The target is a response regulatory domain, possibly one part of a larger protein, from an unclassified member of Candidatus Omnitrophota. The binder is a 112-residue nanobody, and both chains are numbered sequentially rather than by an antibody scheme.

Target sequence: MSEQLLKKILVVDDEEEILTYLGNILKRAHYEFISTTKGKEVFDLAKSAKPDLIILDVLLPDLQGDEVAALLSQEPATSDIPIIFLTGVLITKEEEDLARKTGKHYLMAKPATEKEILEMVNAVLPR

Starting nanobody: EVQLVESGGGLVQAGGSLRLSCVASGITSRLIFAAWYRQPPGNERDWVATIFAVAAEYADSVKGRFTVSRDNAKNTLYLQMNSLEPEDTATYYCWDLLRRIWGQGTLVTVSS

A model of the two together, with the target as the first chain:
């Protein structure tokens, strides 16, 4: 572990099964796990819980991922939290690499294996 | 049917500015991940800039001169091009990353 305190990850997806899947993976890897099915709850949760990383479904029925990202970016307390966007479309390595260069917004395709999830999380977490 | 329509191209003198627009139609979600590419005459399509939600990346050749932005209310992607050079001459294309569709392109010609 790079620190004594567990890194905290907020996961947002309107499908409970995905939250359960990711939650089990992250908890086994010794991350603190927080979740919601509602995009409109993300801003307040990020402010109160201060996660180190947000994993966010791009297309949410209530508040889409770009709207969530815009709210987070406009508040100093949350603007530096990295975001991994989950997408249901196939993405290329070039697209993943371009997103990685932003240092803030990353891409991961659904479905993702435990290995892929943990590799992305480890690469993105600040240290 | 989802379509992207670019506009704002034209003839401009070196050192000038242009603002390109890309309007998406027939979609219920926004251009969340989108890009500008350009194709110089007789050459391959080159990457110019990509916006990932609210963060953007630029090709080295355009950094500091070009700015990508998005107006969600109008479902429009913009490319502000300043300090234009003859090597910026190209057909500029908008690309929707999530839907994997291209626009038809808008021609920019920069004269010396």
């Amino acid at each position: 572990m790079s620190e004594q305190l567990l890194k905290k990850i907020l996961v947002v997806d309107d499908e409970e099964e995905i939250l359960t899947y990711l939650g089990n993976i992250l908890k086994r890897a010794h991350y603190e796990f927080i979740s919601t099915t509602k995009g409109k709850e993300v801003f307040d949760l990020a402010k109160s819980a201060k996660p180190d990383l947000i994993i966010l479904d791009v297309l949410l029925p209530d508040l889409q991922g770009d709207e969530v990202a815009a709210l987070l970016s406009q508040e100093p307390a949350t603007s530096d939290i990295p975001i991994i966007f989950l997408t249901g479309v196939l993405i290329t390595k070039e697209e993943e690499d371009l997103a990685r260069k932003t240092g803030k917004h990353y891409l991961m395709a659904k479905p993702a294996t435990e290995k892929e999830i943990l590799e992305m999380v480890n690469a993105v977490l600040p240290r | 049917e989802v379509q992207l329509v670019e506009s704002g191209g034209g003839l401009v003198q070196a050192g000038g500015s242009l603002r390109l627009s890309c309007v998406a139609s027939g979609i219920t979600s926004r251009l969340i991940f989108a890009a500008w590419y350009r194709q110089p005459p007789g050459n391959e399509r080159d990457w110019v800039a990509t916006i990932f939600a609210v963060a953007a990346e630029y090709a080295d050749s355009v950094k500091g001169r070009f700015t990508v932005s998005r107006d969600n209310a109008k479902n429009t992607l913009y490319l502000q091009m300043n300090s234009l050079e003859p090597e910026d001459t190209a057909t500029y294309y908008c690309w929707d990353l999530l839907r994997r569709i291209w626009g038809q392109g808008t021609l920019v010609t920069v004269s010396s």

The target site spans two helical stretches (G65 to S73 and E95 to T102), strand residues including F85 and L107, and loop residues including V58, V89, L90 and G103 to H105. All structures and effects on binding described here are computed, and none has been tested experimentally. Each mutant is compared with its parent, the best design up to that point, and all mutations are in the nanobody.

## Mutant 1

The CDR2 pair A53W and V54P ranks lower than the parent. A53 lies against target D66 and F85, whereas the tryptophan meets S73 and forms a backbone hydrogen bond to H105. Proline loses the valine's contacts with target A70 and H105. The nanobody shifts and gives up target V58, suggesting that the altered loop fits poorly.

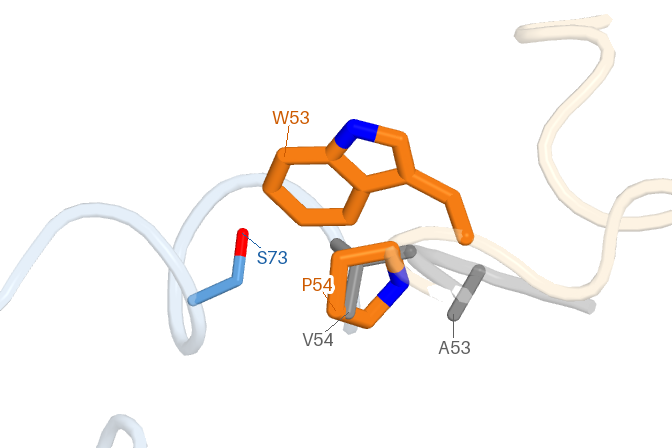
A53W and V54P near target S73, with the old binder laid onto the new pose; old side chains are gray, new ones orange and target residues blue. Only one of the repeated predictions is pictured each time, with dashes for its possible hydrogen bonds; some don't hold up in repeat predictions, and the text doesn't count them.

## Mutant 2

F33L with T50S is predicted to be severely damaging. In the parent, F33 in CDR1 covers the hydrophobic target residues V58, F85 and L107, while T50 in CDR2 only grazes target L98. Both side chains shrink, but no reliable complex emerges to show the consequences.

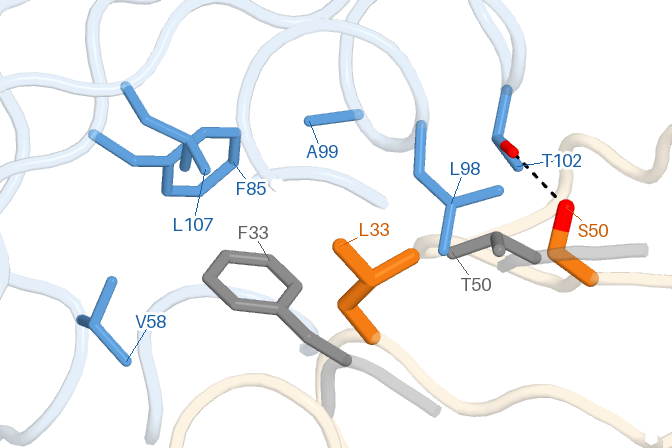
F33L and T50S with target V58, F85, L98 and L107.

## Mutant 3

The calculation strongly disfavors R30G, F52I, V54G and A55G together, and cannot place the mutant confidently. The mutations remove R30's salt bridges to target D66 and E67, and F52's ring from target L98, A99 and L107. The two CDR2 glycines may also loosen that loop.

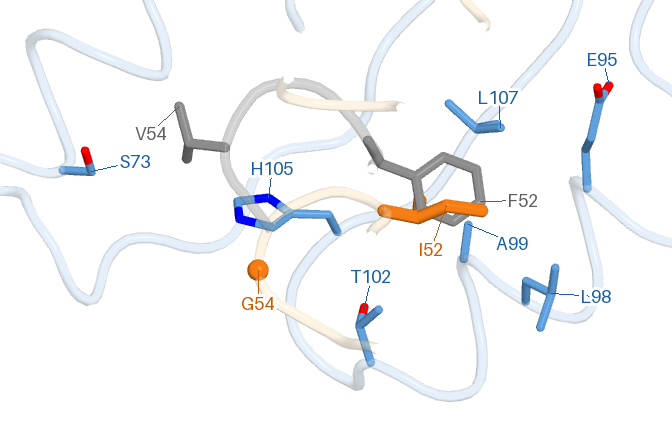
F52I and V54G with target S73, L98, A99 and L107.

## Mutant 4

Combining A55D and R100P ranks far lower. In the parent, A55 touches target T102 and H105, and R100 in CDR3 forms a salt bridge with target E95. Proline cannot keep that bridge and restricts the backbone, though the uncertain pose leaves the cause open.

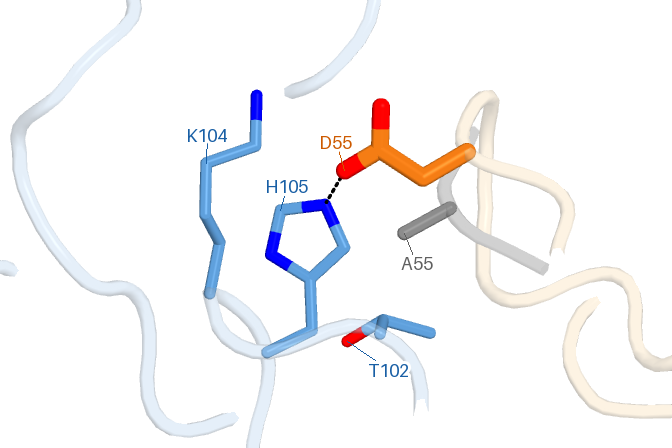
A55D with target T102, K104 and H105.

## Mutant 5

F33L paired with A55D is disfavored. Leucine only brushes target A99 and L107, losing the phenylalanine's contacts with V58 and F85. D55 lies against target T102 and G103 and hydrogen-bonds to H105. Nanobody F52 gains target F85 but loses L98 and L107, so the new polar contact may not repay the lost hydrophobic packing.

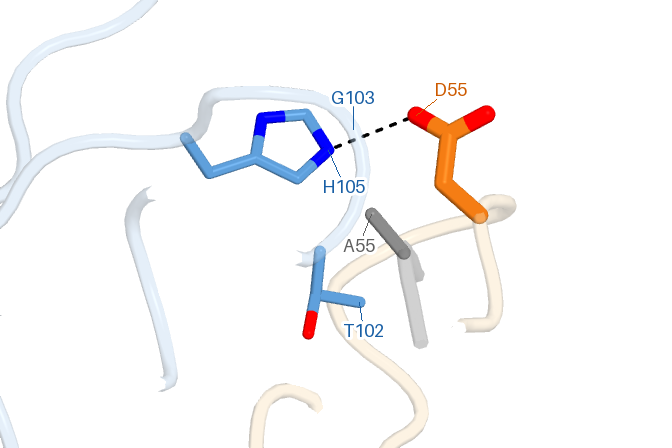
A55D with target T102, G103 and H105.

## Mutant 6

A mutant carrying F33S, F52A, V54A and E57W ranks far below the parent and has no dependable pose. It strips both aromatic rings from the hydrophobic patch around target L107, a plausible cause. It also trims V54 and puts a bulky ring where E57 meets target K101.

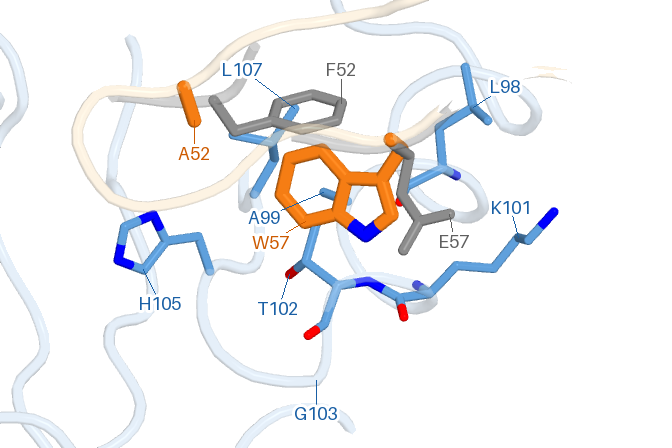
F52A and E57W, laid onto the parent's pose, with target L98, A99, K101 and L107.

## Mutant 7

R30G with F52D is strongly disfavored, and the binding mode is unresolved. Glycine removes the salt bridges to target D66 and E67. Aspartate would put a charge against target L98, A99 and L107, where shedding water is likely to be costly.

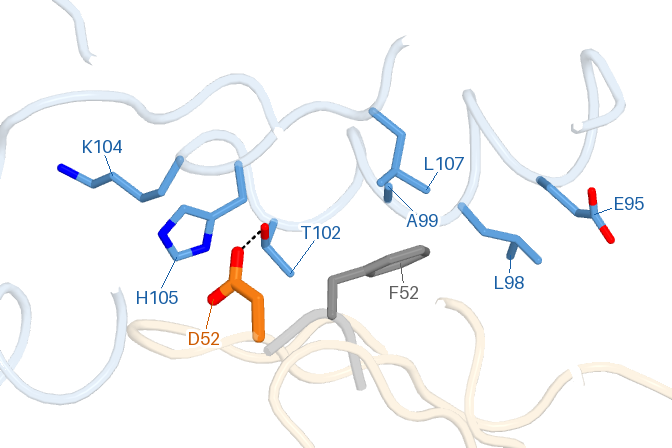
F52D with target L98, A99 and L107.

## Mutant 8

Together, S29G, R30K, A55S and R100S are predicted to be very damaging. S29 hardly reaches target L59 and Q64, lysine keeps the charge at position 30, and serine adds little bulk at 55. Losing R100's salt bridge to target E95 is the most evident cost, but no credible complex confirms it.

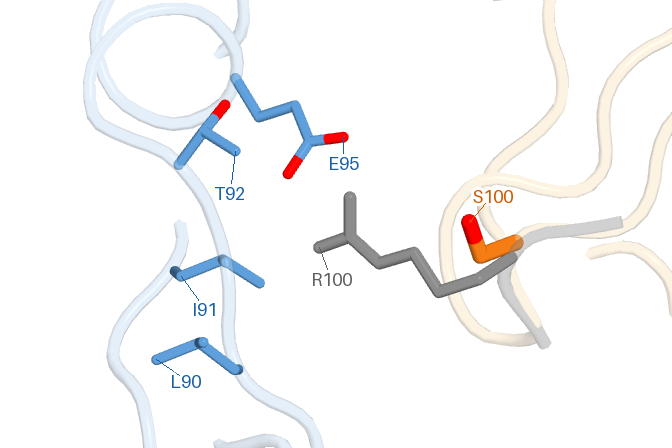
R100S, laid onto the parent's pose, with target L90, I91 and E95.

## Mutant 9

The combination of L31F, F33L, T50S and A55D ranks higher and becomes the parent. L33 contacts target L98 and A99 in place of V58, F85 and L107. S50 now sits against target L98 and T102, hydrogen-bonding to the latter, and D55 meets G103. Position 31 has no steady target contact before or after.

F33L fares badly with either T50S or A55D alone, so the gain appears to depend on the combination. F31 might shape CDR1 indirectly, but the contacts do not establish its role.

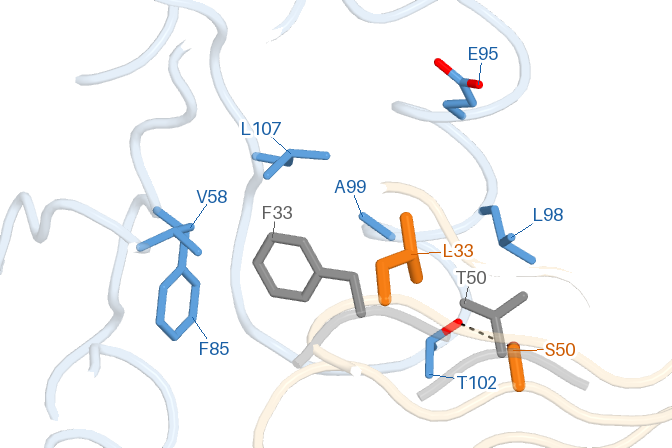
F33L and T50S with target F85, L98, A99 and T102.

## Mutant 10

R30I with I32M is predicted to be advantageous, and both are carried forward. I30 gives up the salt bridges to target D66 and E67, keeps contact with Q64 and D66, and reaches V58. M32 adds target G65 and F85 to the isoleucine's V58 and D66. Nonpolar packing may be worth more here than exposed charge pairs, although the two mutations are not separated.

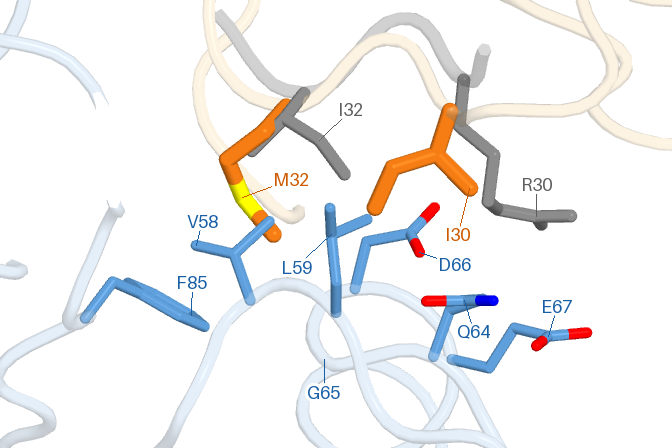
R30I and I32M with target V58, Q64, D66, E67 and F85.

## Mutant 11

Introducing M32F, S50M, A53W and L98V lowers the ranking sharply and leaves no trustworthy pose. M32 and A53 both already touch target F85, so larger rings may crowd it. Methionine also removes S50's hydrogen bond to target T102, and valine shortens the nanobody's L98, which contacts target V89.

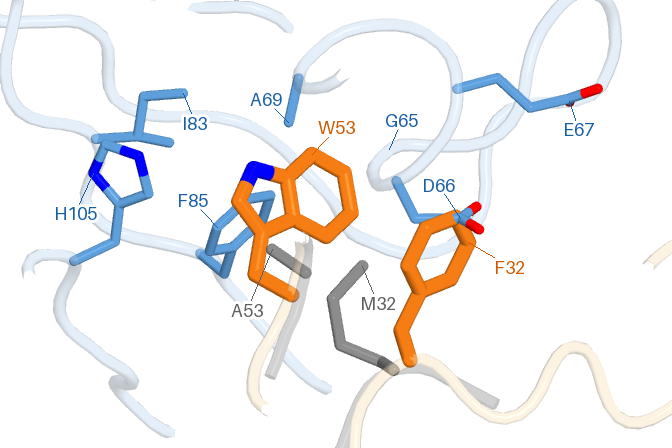
M32F and A53W, laid onto the parent's pose, with target G65, D66, F85 and H105.

## Mutant 12

I30R with W95S ranks far lower. Arginine recovers the salt bridge to target D66 but loses V58. In CDR3, W95 rests against target E95 and L98, whereas serine makes no lasting contact. Since earlier parents accommodate R30, the missing tryptophan may explain much of the drop.

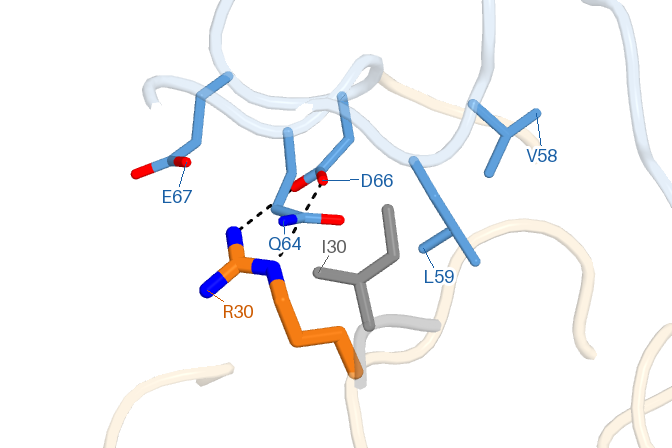
I30R with target V58, Q64, D66 and E67.

## Mutant 13

Four CDR2 mutations, S50Y, F52Q, V54F and D55R, are heavily disfavored, with no convincing complex. Glutamine replaces a ring that now spans target F85, A99, T102 and H105 to L107. Larger residues must fit where S50 meets target T102 and V54 meets A69 and A70. Arginine reverses the charge of D55, which hydrogen-bonds to the target K104 backbone.

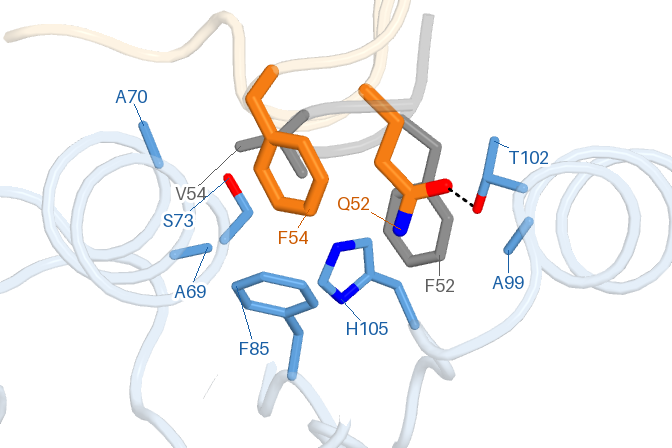
F52Q and V54F with target A69, A70, F85 and H105.

## Mutant 14

S50T with E57D ranks below the parent. Threonine keeps contact with target L98 and T102 but loses the hydrogen bond, and nanobody W47 and W95 both lose target L98. D57 turns the glutamate's contact with target K101 into a salt bridge, which apparently does not compensate.

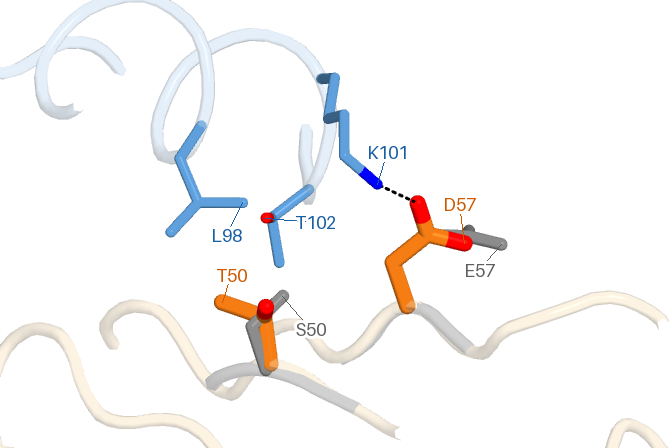
S50T and E57D with target L98, K101 and T102.

## Mutant 15

The calculation disfavors M32I with S50T. I32 retains target V58, D66 and F85 but not G65, and T50 again lacks the hydrogen bond to target T102. This shared loss with mutant 14 suggests that serine suits position 50 better in this parent.

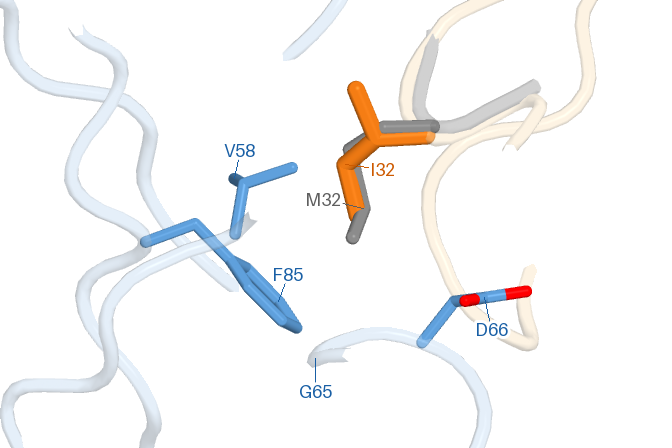
M32I with target V58, G65, D66 and F85.

## Mutant 16

L33N with W95F is predicted to be highly damaging, and the mutant cannot be positioned reliably. Asparagine brings a polar amide to target L98 and A99, while phenylalanine offers less surface than tryptophan to target E95 and L98. Both could erode the packing around that leucine.

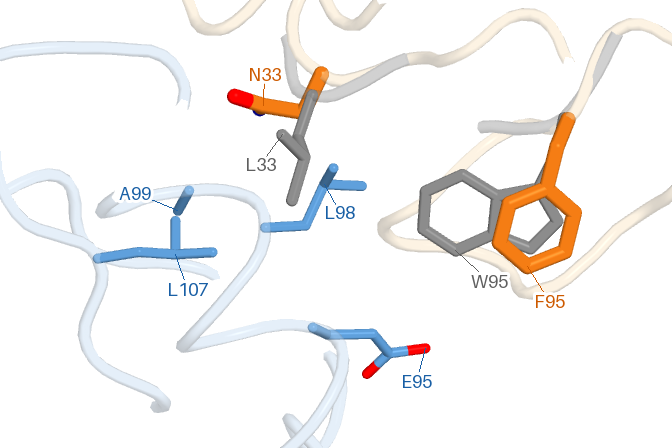
L33N and W95F, laid onto the parent's pose, with target E95, L98 and A99.

## Mutant 17

With D55E and L97Y, the design ranks far lower and its pose is uncertain. The longer glutamate may overshoot D55's hydrogen bond to the target K104 backbone. Tyrosine may be too large where L97 in CDR3 meets target V89 and E95.

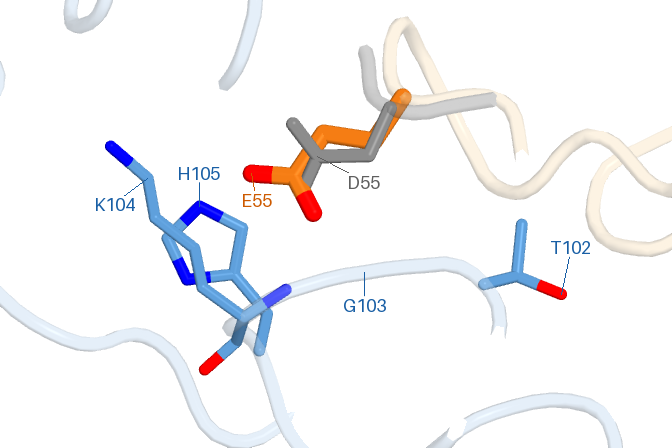
D55E, laid onto the parent's pose, with target G103, K104 and H105.

## Mutant 18

M32I with R100K is favored, giving a new parent. K100 preserves the arginine's salt bridge to target E95 and hydrogen bond to the L90 backbone, and adds packing against V89 and E95. Nanobody L97 gains target L107, while I32 loses only G65. M32I also appears in the lower-ranking mutant 15, so lysine is the likelier source of the gain, though it is never tried alone.

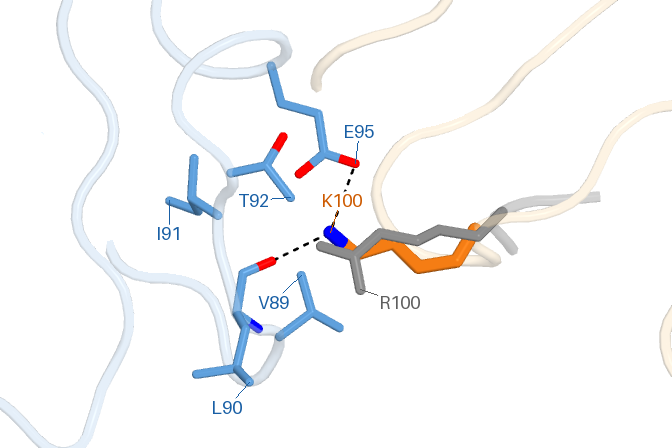
R100K with target V89, L90 and E95.

## Mutant 19

A35Y with D55G is strongly disfavored and yields no well-supported complex. A35 lies just within reach of target L98, where tyrosine may not fit. Glycine removes the aspartate that contacts target G103 and hydrogen-bonds to the K104 backbone.

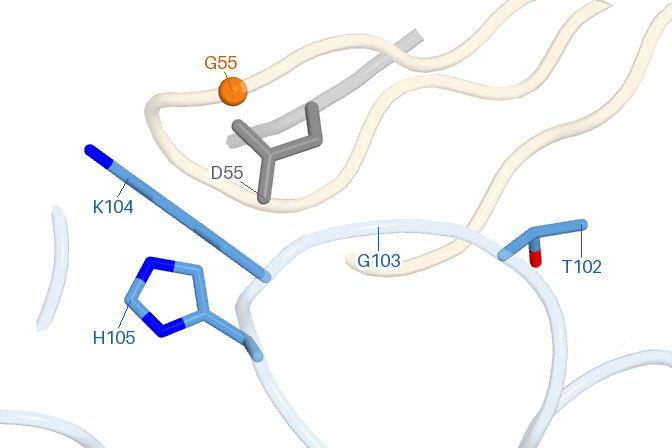
D55G with target G103, K104 and H105.

## The resulting design

Mutant 18 is the best overall, ranking far above the start with a confidently predicted interface. It carries R30I, L31F, F33L, T50S, A55D and R100K, with position 32 back to isoleucine.

Final nanobody: EVQLVESGGGLVQAGGSLRLSCVASGITSIFILAAWYRQPPGNERDWVASIFAVDAEYADSVKGRFTVSRDNAKNTLYLQMNSLEPEDTATYYCWDLLRKIWGQGTLVTVSS

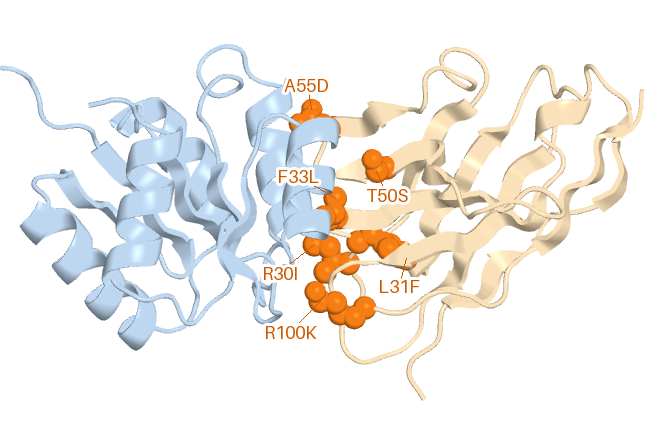
The final complex, with the target pale blue, the nanobody pale orange and side chains that differ from the start as orange spheres.

The predictions favor hydrophobic coverage of target V58, F85, L98, A99 and L107. The nanobody supplies it through aliphatic residues at 30, 32, 33 and 97, the aromatic F52, and tryptophans at 47 and 95. Compact A53 and V54 suit target F85 and the neighboring helix.

Around this core, the favored polar residues are serine at 50 for target T102, aspartate at 55 for the target K104 backbone, and lysine at 100 for target E95 and the L90 backbone. Framework R70 and N72 engage target D66. The S50 and D55 preferences emerge only together with F31 and L33.

The calculations argue against replacing F52 or W95, making position 33 polar, adding bulk at 35, 50, 53, 54 or 97, and removing the positive charge at 100. An extra salt bridge does not ensure a higher ranking. Every mutant combines several changes, so these position-specific preferences remain inferences.